The target is a DUF2622 domain-containing protein from Xenorhabdus.

Target sequence: MASYLIRVELYGTGSDGYEKLHKRMTANQFSQSIRFPNGKWHRLPSGTYIGSSSMESIELAEKIRSMATPFSNKDPSIFVCTYSNWSASLYPEKQHTESGSGE

Starting antibody Fv, with heavy (H:) and light (L:) chains each numbered sequentially: VH: QVQLQQSGSELVRPGASVKLSCKASGYTFTNYSIHWVKQRPGQGLEWIGTILLKPLQIYYDEKFKNKATLTVDTSSSTAFMQLSSLTSEDSAVYFCTREYDEDDDVVEFAYWGQGTLVTVSA VL: QAVVTQESALTTSPGETVTLTCRSSTGAVTTSNYPNWVQEKPDHFFTGLIGDTSYRMPGVPARFSGSLIGHKAALTITGAQTEDESVYFCALSIGLTIVFGGGTKLTVL

The two are predicted to dock like this:
Amino acid sequence: MASYLIRVELYGTGSDGYEKLHKRMTANQFSQSIRFPNGKWHRLPSGTYIGSSSMESIELAEKIRSMATPFSNKDPSIFVCTYSNWSASLYPEKQHTESGSGE
Amino acid sequence: QVQLQQSGSELVRPGASVKLSCKASGYTFTNYSIHWVKQRPGQGLEWIGTILLKPLQIYYDEKFKNKATLTVDTSSSTAFMQLSSLTSEDSAVYFCTREYDEDDDVVEFAYWGQGTLVTVSA
Amino acid sequence: QAVVTQESALTTSPGETVTLTCRSSTGAVTTSNYPNWVQEKPDHFFTGLIGDTSYRMPGVPARFSGSLIGHKAALTITGAQTEDESVYFCALSIGLTIVFGGGTKLTVL
Repeated sequence: MASYLIRVELYGTGSDGYEKLHKRMTANQFSQSIRFPNGKWHRLPSGTYIGSSSMESIELAEKIRSMATPFSNKDPSIFVCTYSNWSASLYPEKQHTESGSGE
Repeated sequence: QVQLQQSGSELVRPGASVKLSCKASGYTFTNYSIHWVKQRPGQGLEWIGTILLKPLQIYYDEKFKNKATLTVDTSSSTAFMQLSSLTSEDSAVYFCTREYDEDDDVVEFAYWGQGTLVTVSA
Repeated sequence: QAVVTQESALTTSPGETVTLTCRSSTGAVTTSNYPNWVQEKPDHFFTGLIGDTSYRMPGVPARFSGSLIGHKAALTITGAQTEDESVYFCALSIGLTIVFGGGTKLTVL
């Protein structure tokens, strides 16, 4: 069981394609967000996911490619790596105000 | 009522390792994160690291990354911290502390254990 | 490495208002640092008081309030009591770390 970072780039699609990819990734236990030490969830960059898997990276990359292909007009770009040490500057999932409007 | 019962004082030699325990009661152990904190006499508090259980994620302050190892045993509702390669700089009181609320936690260091004194003697 | 700085000691009198501050070496303290305040009473008796800048733990007296003042986190005790004599620590989330201040010893005479 290893911790994986997965980056997917789709081609020739709008936000609808990424939204469908996100739902499929979530259904397979891959998250668009990571918890910081204060327990709060922070959003990863677009097309970026994390999760645990017992698959080798080669097998996982093929699985992700199969999942992403229907949402891309040409072969999607897939990058999969294990991670253990990382740093980030990310926006939290929830804002300190109720409204998320672009004020 | 939330309780964090820490293990008793440790007197150890330089170069040894010690494993400190923090037994939780009065709540569902797997729903909450646990922080570990160091206090040396006459000095403030130092955050050592955090173990999140939902999902499992472990963070260390850089200066403790090669010193401390955080683990849990969910069957006994116990958090552990192992300190390795002990030196006199590791002589301190060590605390486990829990966040207030399992969701959208607003107080990170709400409940505290009584502390465990570790003394590293030459 | 980030350093979080507090007054080392403050003295006040019963009934007075006192404000403790918490400054970061990395810049202005904001709500994105999720300031926390912790009280230490004798013999290593720690309790959480305030988190997320201003959220007061249930059971903490209403005279304790948290805020941001002048680019710092602040703990204000309005109408200090003799039992408020303690050491108070702040903690800030800075990147992927949590950094405690050195603590403020509050004396109430």

Every structure and binding outcome here is computed, not measured.

Which direction does affinity for the target move with H:Q57L?

Prediction: upward. In CDR-H2, H:Q57 only grazes the target's I34, R35 and I50, whereas leucine settles against I34 and R35. A nonpolar side chain probably suits this largely greasy patch better than an amide, even though L:L96 loses touch with the target's P37. This design becomes the parent sequence.

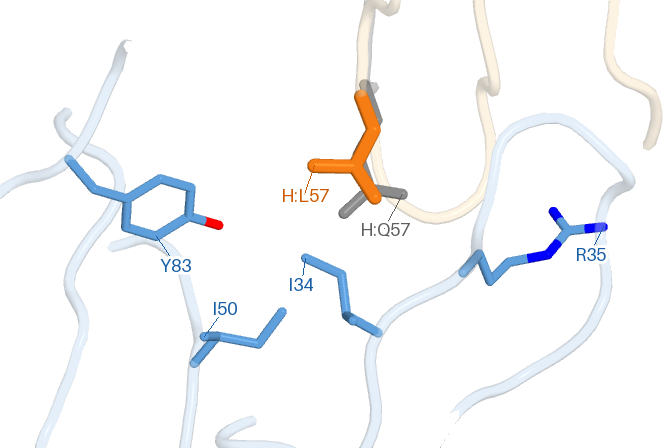
H:Q57L beside the target's I34, R35, I50 and Y83, with the old side chain gray, the new one orange and target residues blue. The close-ups each come from a single predicted structure, whose polar contacts are dashed; the text goes by what most predictions agree on, which may be fewer bonds.

Is H:D101S a good idea or a bad idea for binding?

Prediction: neither, as binding holds steady. This CDR-H3 position makes no lasting contact as aspartate or as serine, so its charge seems to matter little here. The parent sequence stays.

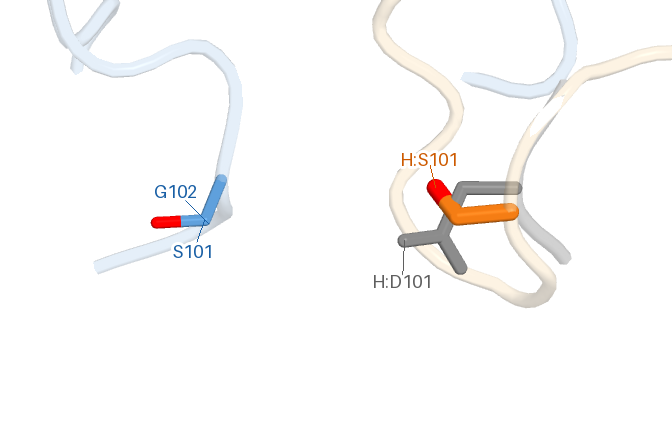
H:D101S with the target's S101 and G102.

Is the interaction likely to be reinforced by H:Y100H?

Prediction: no, it is likely left about as is. Neither ring holds the target from this CDR-H3 position. The pose shifts, bringing H:T50 onto the target's P37, moving H:P55 from its W41 to its I50, and adding a backbone hydrogen bond between H:L56 and its Y83, while L:L96 leaves its W86. These exchanges apparently cancel, and we keep H:Y100.

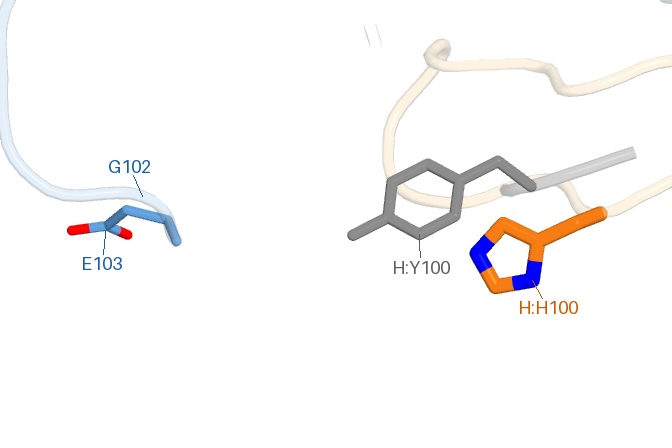
H:Y100H with the target's G102 and E103.

Does the H:Y59G design bind less well than the parent sequence?

Prediction: yes, far less well. H:Y59, in CDR-H2, hydrogen-bonds to the backbone of the target's R35 and rests against R35, F36, P37 and W86. Glycine offers neither hydroxyl nor ring, and the model can no longer place the antibody reliably. The tyrosine looks like an anchor, and it stays.

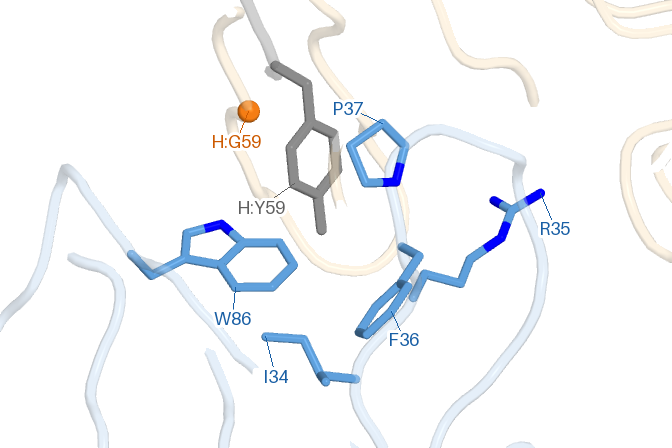
H:Y59G with the target's I34, R35, F36, P37 and W86.

We need a binder at least as good as the parent sequence. Does H:L52I clear that bar?

Prediction: yes, and surpasses it. Both isomers lie against the target's R35, but the surroundings change. H:T50 reaches the target's P37, H:L57 reaches its W86, and H:L56 forms a backbone hydrogen bond with its Y83, while H:P55 leaves its W41. Isoleucine branches nearer the backbone, which may seat CDR-H2 more snugly. The replacement is carried forward.

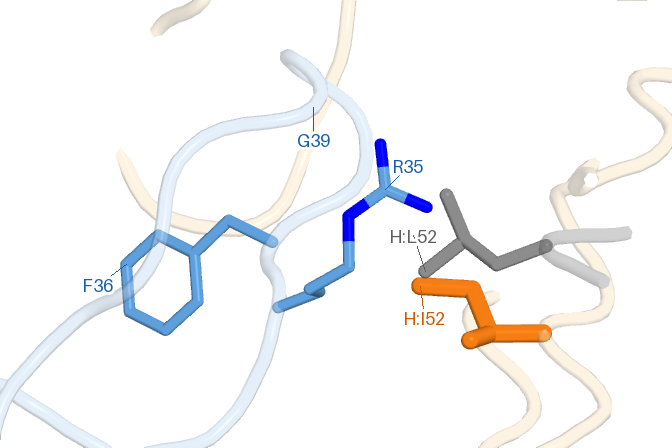
H:L52I with the target's R35, F36 and G39.

Does the H:L56M design still hold onto the target as well as before?

Prediction: yes, about as well. Methionine preserves this CDR-H2 position's hydrogen bond to the target's Y83. Since that bond involves backbone, exchanging similar side chains plausibly changes little. We keep leucine.

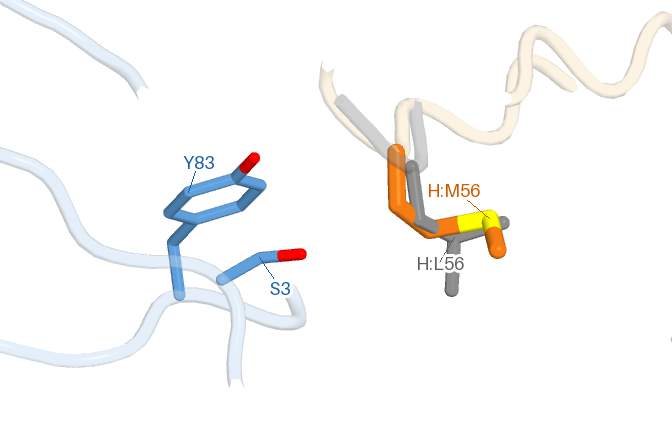
H:L56M with the target's S3 and Y83.

Where does affinity go with H:E99N and H:E108A together?

Prediction: nowhere much. In CDR-H3, H:E99 gives up a salt bridge to the target's R35, which asparagine only brushes, and H:A108 no longer reaches the target's N38. The pose shifts: H:K54 and H:L57 engage R35 and H:P55 returns to the target's W41, while the contacts gained with H:L52I disappear. The new arrangement may offset the losses. Neither replacement is kept.

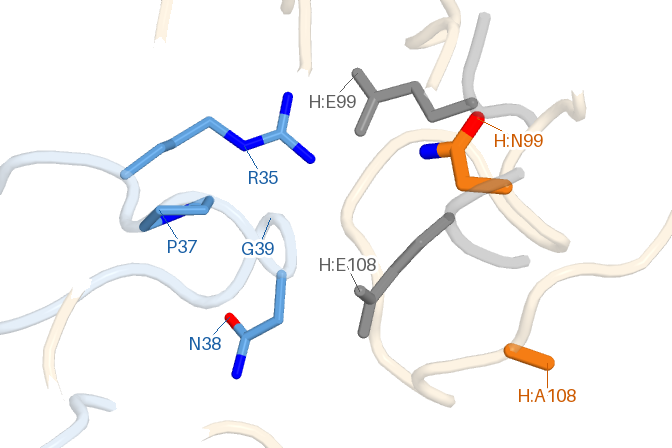
H:E99N and H:E108A with the target's R35, P37, N38 and G39.

What about L:D52G with L:S93T: good idea or bad idea?

Prediction: bad idea, as binding drops. Glycine removes the CDR-L2 salt bridge to the target's K40. In CDR-L3, threonine touches the target's N38 but lacks the hydrogen bond serine makes. H:P55 picks up the target's W41, evidently without making up the difference. Either polar loss could be responsible, and the parent sequence stands.

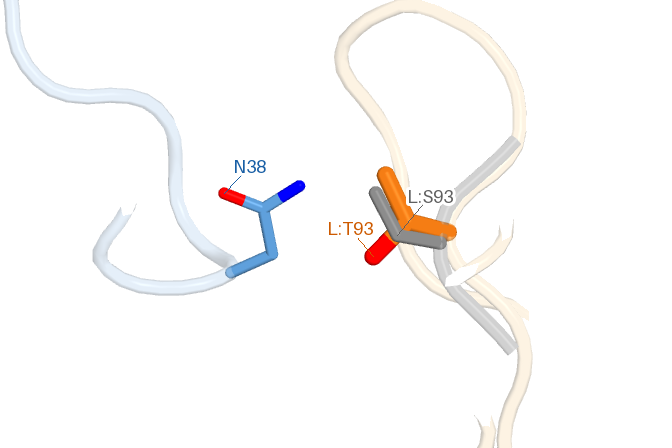
L:S93T with the target's N38.

Are H:V106D and L:Y34R likely to reinforce the interaction?

Prediction: no, they likely leave it about the same. In CDR-H3, aspartate loses valine's contact with the target's G39. In CDR-L1, arginine lies along the target's N38 and K40 as tyrosine does and adds a hydrogen bond to the N38 backbone; L:I98 also reaches N38. Meanwhile, H:D104 and L:D52 let go of K40, and H:D101 loses the salt bridge it makes with the target's R35 in the current parent sequence. Gains and losses seem to balance, and neither replacement is adopted.

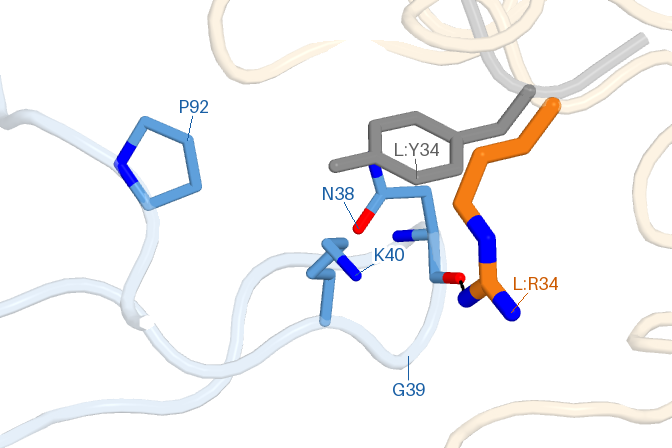
L:Y34R with the target's N38, G39, K40 and P92.

Does the H:P55F design bind less well than the parent sequence?

Prediction: yes, less well. This CDR-H2 proline sits against the target's I50 and G51. Phenylalanine moves to the target's W41 and makes a backbone hydrogen bond with its S3. New hydrogen bonds form around the target's R35, but the links from H:L56 to its Y83, H:D101 to R35 and H:D104 to its K40 break. Proline's compact, rigid ring may hold the loop in a more useful shape, and we retain it.

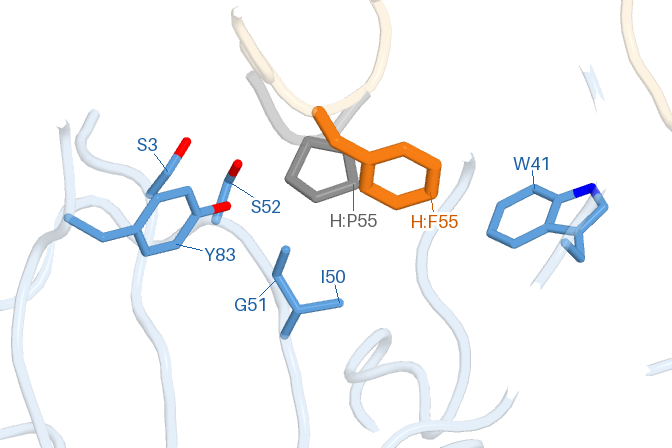
H:P55F with the target's S3, W41, I50, G51, S52 and Y83.

Does H:P55L clear the bar set by the parent sequence?

Prediction: no, it falls short. Leucine also abandons the target's I50 and G51, this time for I34 and W41. The same links break as with phenylalanine, again despite new hydrogen bonds to the target's R35. Aromatic and aliphatic side chains faring alike suggests that hydrophobicity cannot substitute for proline's shape. H:P55 stays.

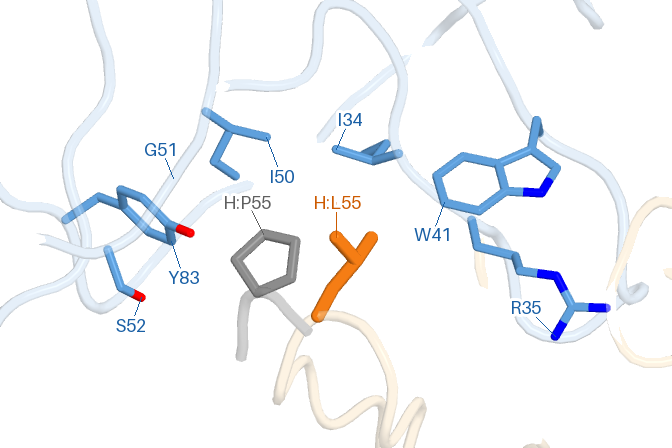
H:P55L with the target's I34, R35, W41, I50, G51, S52 and Y83.

With H:S33F and H:P55A, does the antibody still hold on as well as before?

Prediction: no, it holds on far less well. No dependable bound arrangement emerges, so there are no new contacts to read. H:S33, in CDR-H1, sits at the edge of the target's R35, where phenylalanine may be too bulky, while alanine removes the proline ring that meets the target's I50 and G51. We cannot apportion the blame, and both are discarded.

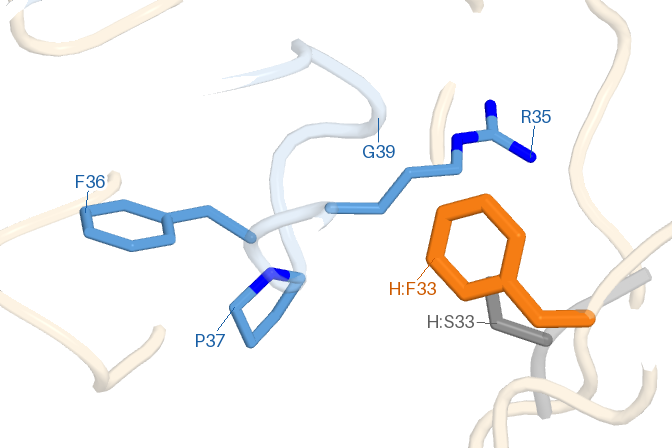
H:S33F with the target's R35, F36, P37 and G39.

Which way does affinity move with H:I58D and L:Y34W?

Prediction: downward. Position H:58, in CDR-H2, only skims the target's W86 with either residue. Tryptophan keeps tyrosine's contacts with the target's N38 and K40 and adds P92. The contacts do not explain the decline, though a charge beside the hydrophobic part of CDR-H2 could be costly. The parent sequence is unchanged.

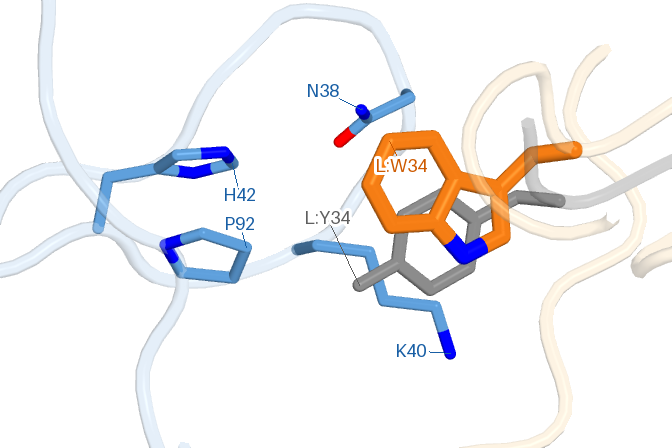
L:Y34W with the target's N38, K40, H42 and P92.

Is pairing H:S33T with H:E108L a good idea or a bad one?

Prediction: a good one, as affinity rises. Threonine hydrogen-bonds to the target's R35, which serine hardly reaches. Leucine rests on the target's N38 as glutamate does, but without bringing a charge into the interface. L:S93 loses its hydrogen bond to N38. Either replacement could supply the gain, and both enter the parent sequence.

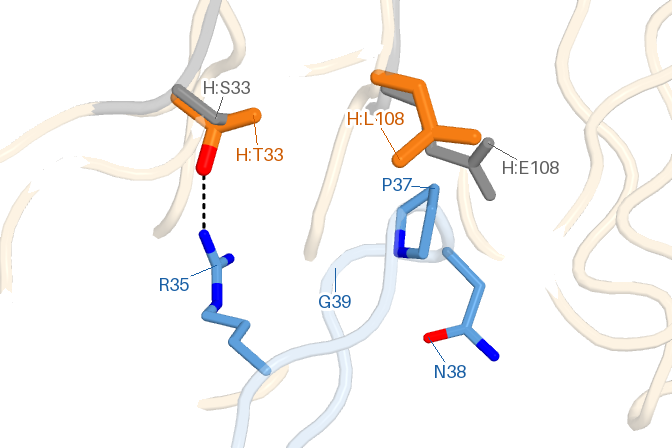
H:E108L and H:S33T with the target's R35, P37, N38 and G39.

Is the interaction likely to be reinforced by H:T33A with L:I94S?

Prediction: yes, likely reinforced. Alanine gives up the hydrogen bond to the target's R35, and H:D101 loses its salt bridge to that residue. In CDR-L3, position L:94 has no lasting target contact before or after. The contacts leave the improvement unexplained, but they show that this design can do without threonine's bond. Both replacements are carried forward.

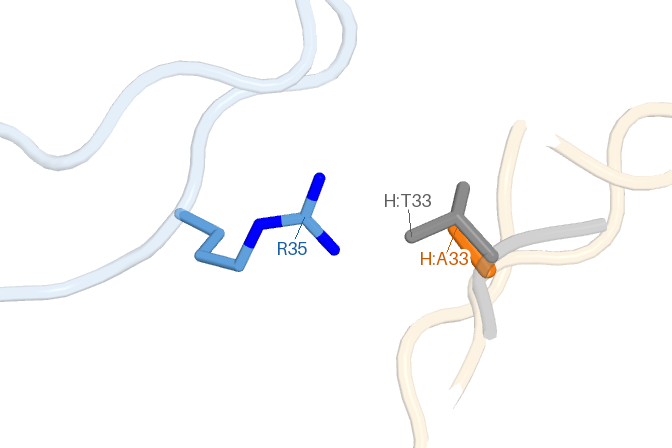
H:T33A with the target's R35.

Does the design with H:D105Q and H:L108Y bind less well than the parent sequence?

Prediction: no, about as well. In CDR-H3, glutamine stays at the fringe of the target's K40, like aspartate, and tyrosine takes over leucine's contact with the target's N38. H:H35, L:S93 and L:L96 gain contacts with the target's P37, N38 and A88, respectively, to no net benefit. These positions appear tolerant, and neither replacement is kept.

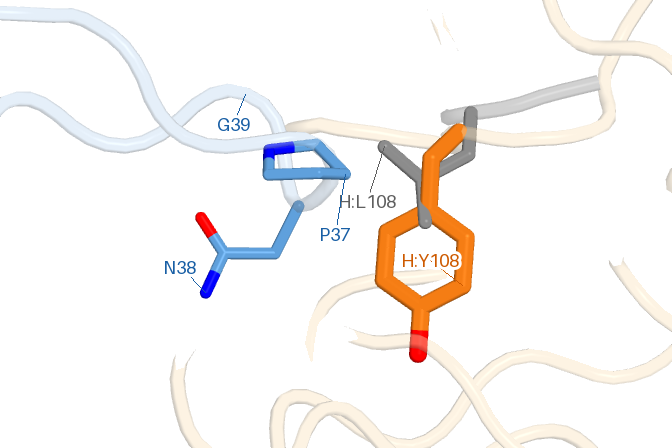
H:L108Y with the target's P37, N38 and G39.

We still need to match the parent sequence. Does H:A33E with L:G95P manage it?

Prediction: no, it falls short. Glutamate forms a salt bridge with the target's R35, and H:Y59 gains contact with its F36. In CDR-L3, proline only brushes the target's F36, P37 and N38, much as glycine brushes F36 and N38. Burying another acid near H:E99 may cost more than the bridge returns, or proline may strain the loop. Both are set aside.

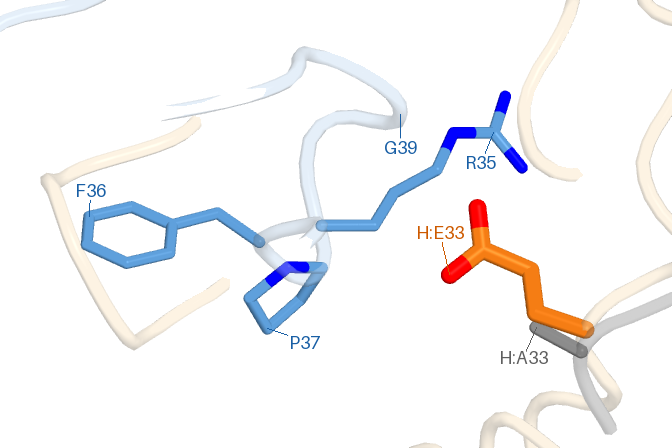
H:A33E with the target's R35, F36, P37 and G39.

The best design overall carries H:S33A, H:L52I, H:Q57L, H:E108L and L:I94S. It has a confidently modelled interface and is predicted to bind far better than the starting antibody.

Final sequence: VH: QVQLQQSGSELVRPGASVKLSCKASGYTFTNYAIHWVKQRPGQGLEWIGTIILKPLLIYYDEKFKNKATLTVDTSSSTAFMQLSSLTSEDSAVYFCTREYDEDDDVVLFAYWGQGTLVTVSA VL: QAVVTQESALTTSPGETVTLTCRSSTGAVTTSNYPNWVQEKPDHFFTGLIGDTSYRMPGVPARFSGSLIGHKAALTITGAQTEDESVYFCALSSGLTIVFGGGTKLTVL

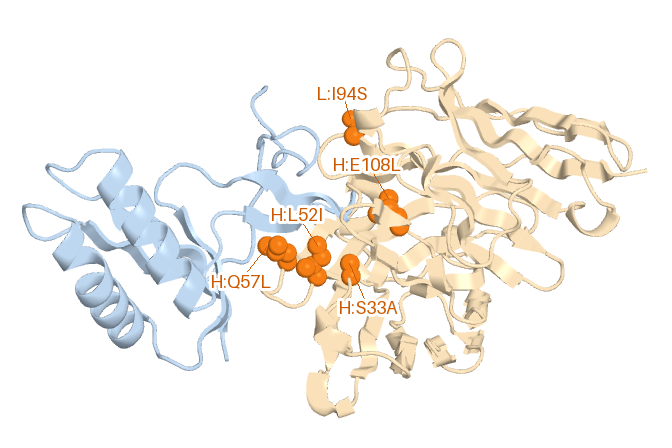
The final complex, with the target pale blue, the antibody pale orange and side chains that differ from the start as orange spheres.

So what does this target want from a binder? The predictions favor a grip on its stretch from I34 to K40 and the neighboring I50, Y83 and W86, led by CDR-H2. They favor tyrosine at H:59, bonding to the target's R35 backbone and covering its P37 and W86; leucine at H:57 in the hydrophobic patch; isoleucine at H:52 against R35; and proline at H:55 against the target's I50 and G51. H:W47, H:T50 and L:I98 surround P37, and L:L96 meets the target's F36, though none of these binder positions is varied here.

The best model also pairs H:E99 with the target's R35 and L:D52 with its K40, although designs with other changes lose either bridge without a predicted cost. The favored designs have a small residue at H:33 and an uncharged one at H:108, with the caution that these arrive in paired replacements.

The predictions argue against stripping the side chain from H:Y59 or putting a larger hydrophobic residue in place of H:P55. Less certainly, they disfavor bulk or charge at H:33, an acid at H:58, tryptophan at L:34, proline at L:95, and changing L:D52 and L:S93 together. Close nonpolar fit around CDR-H2 is the clearest source of predicted gains, and an extra hydrogen bond or salt bridge is no guarantee of one.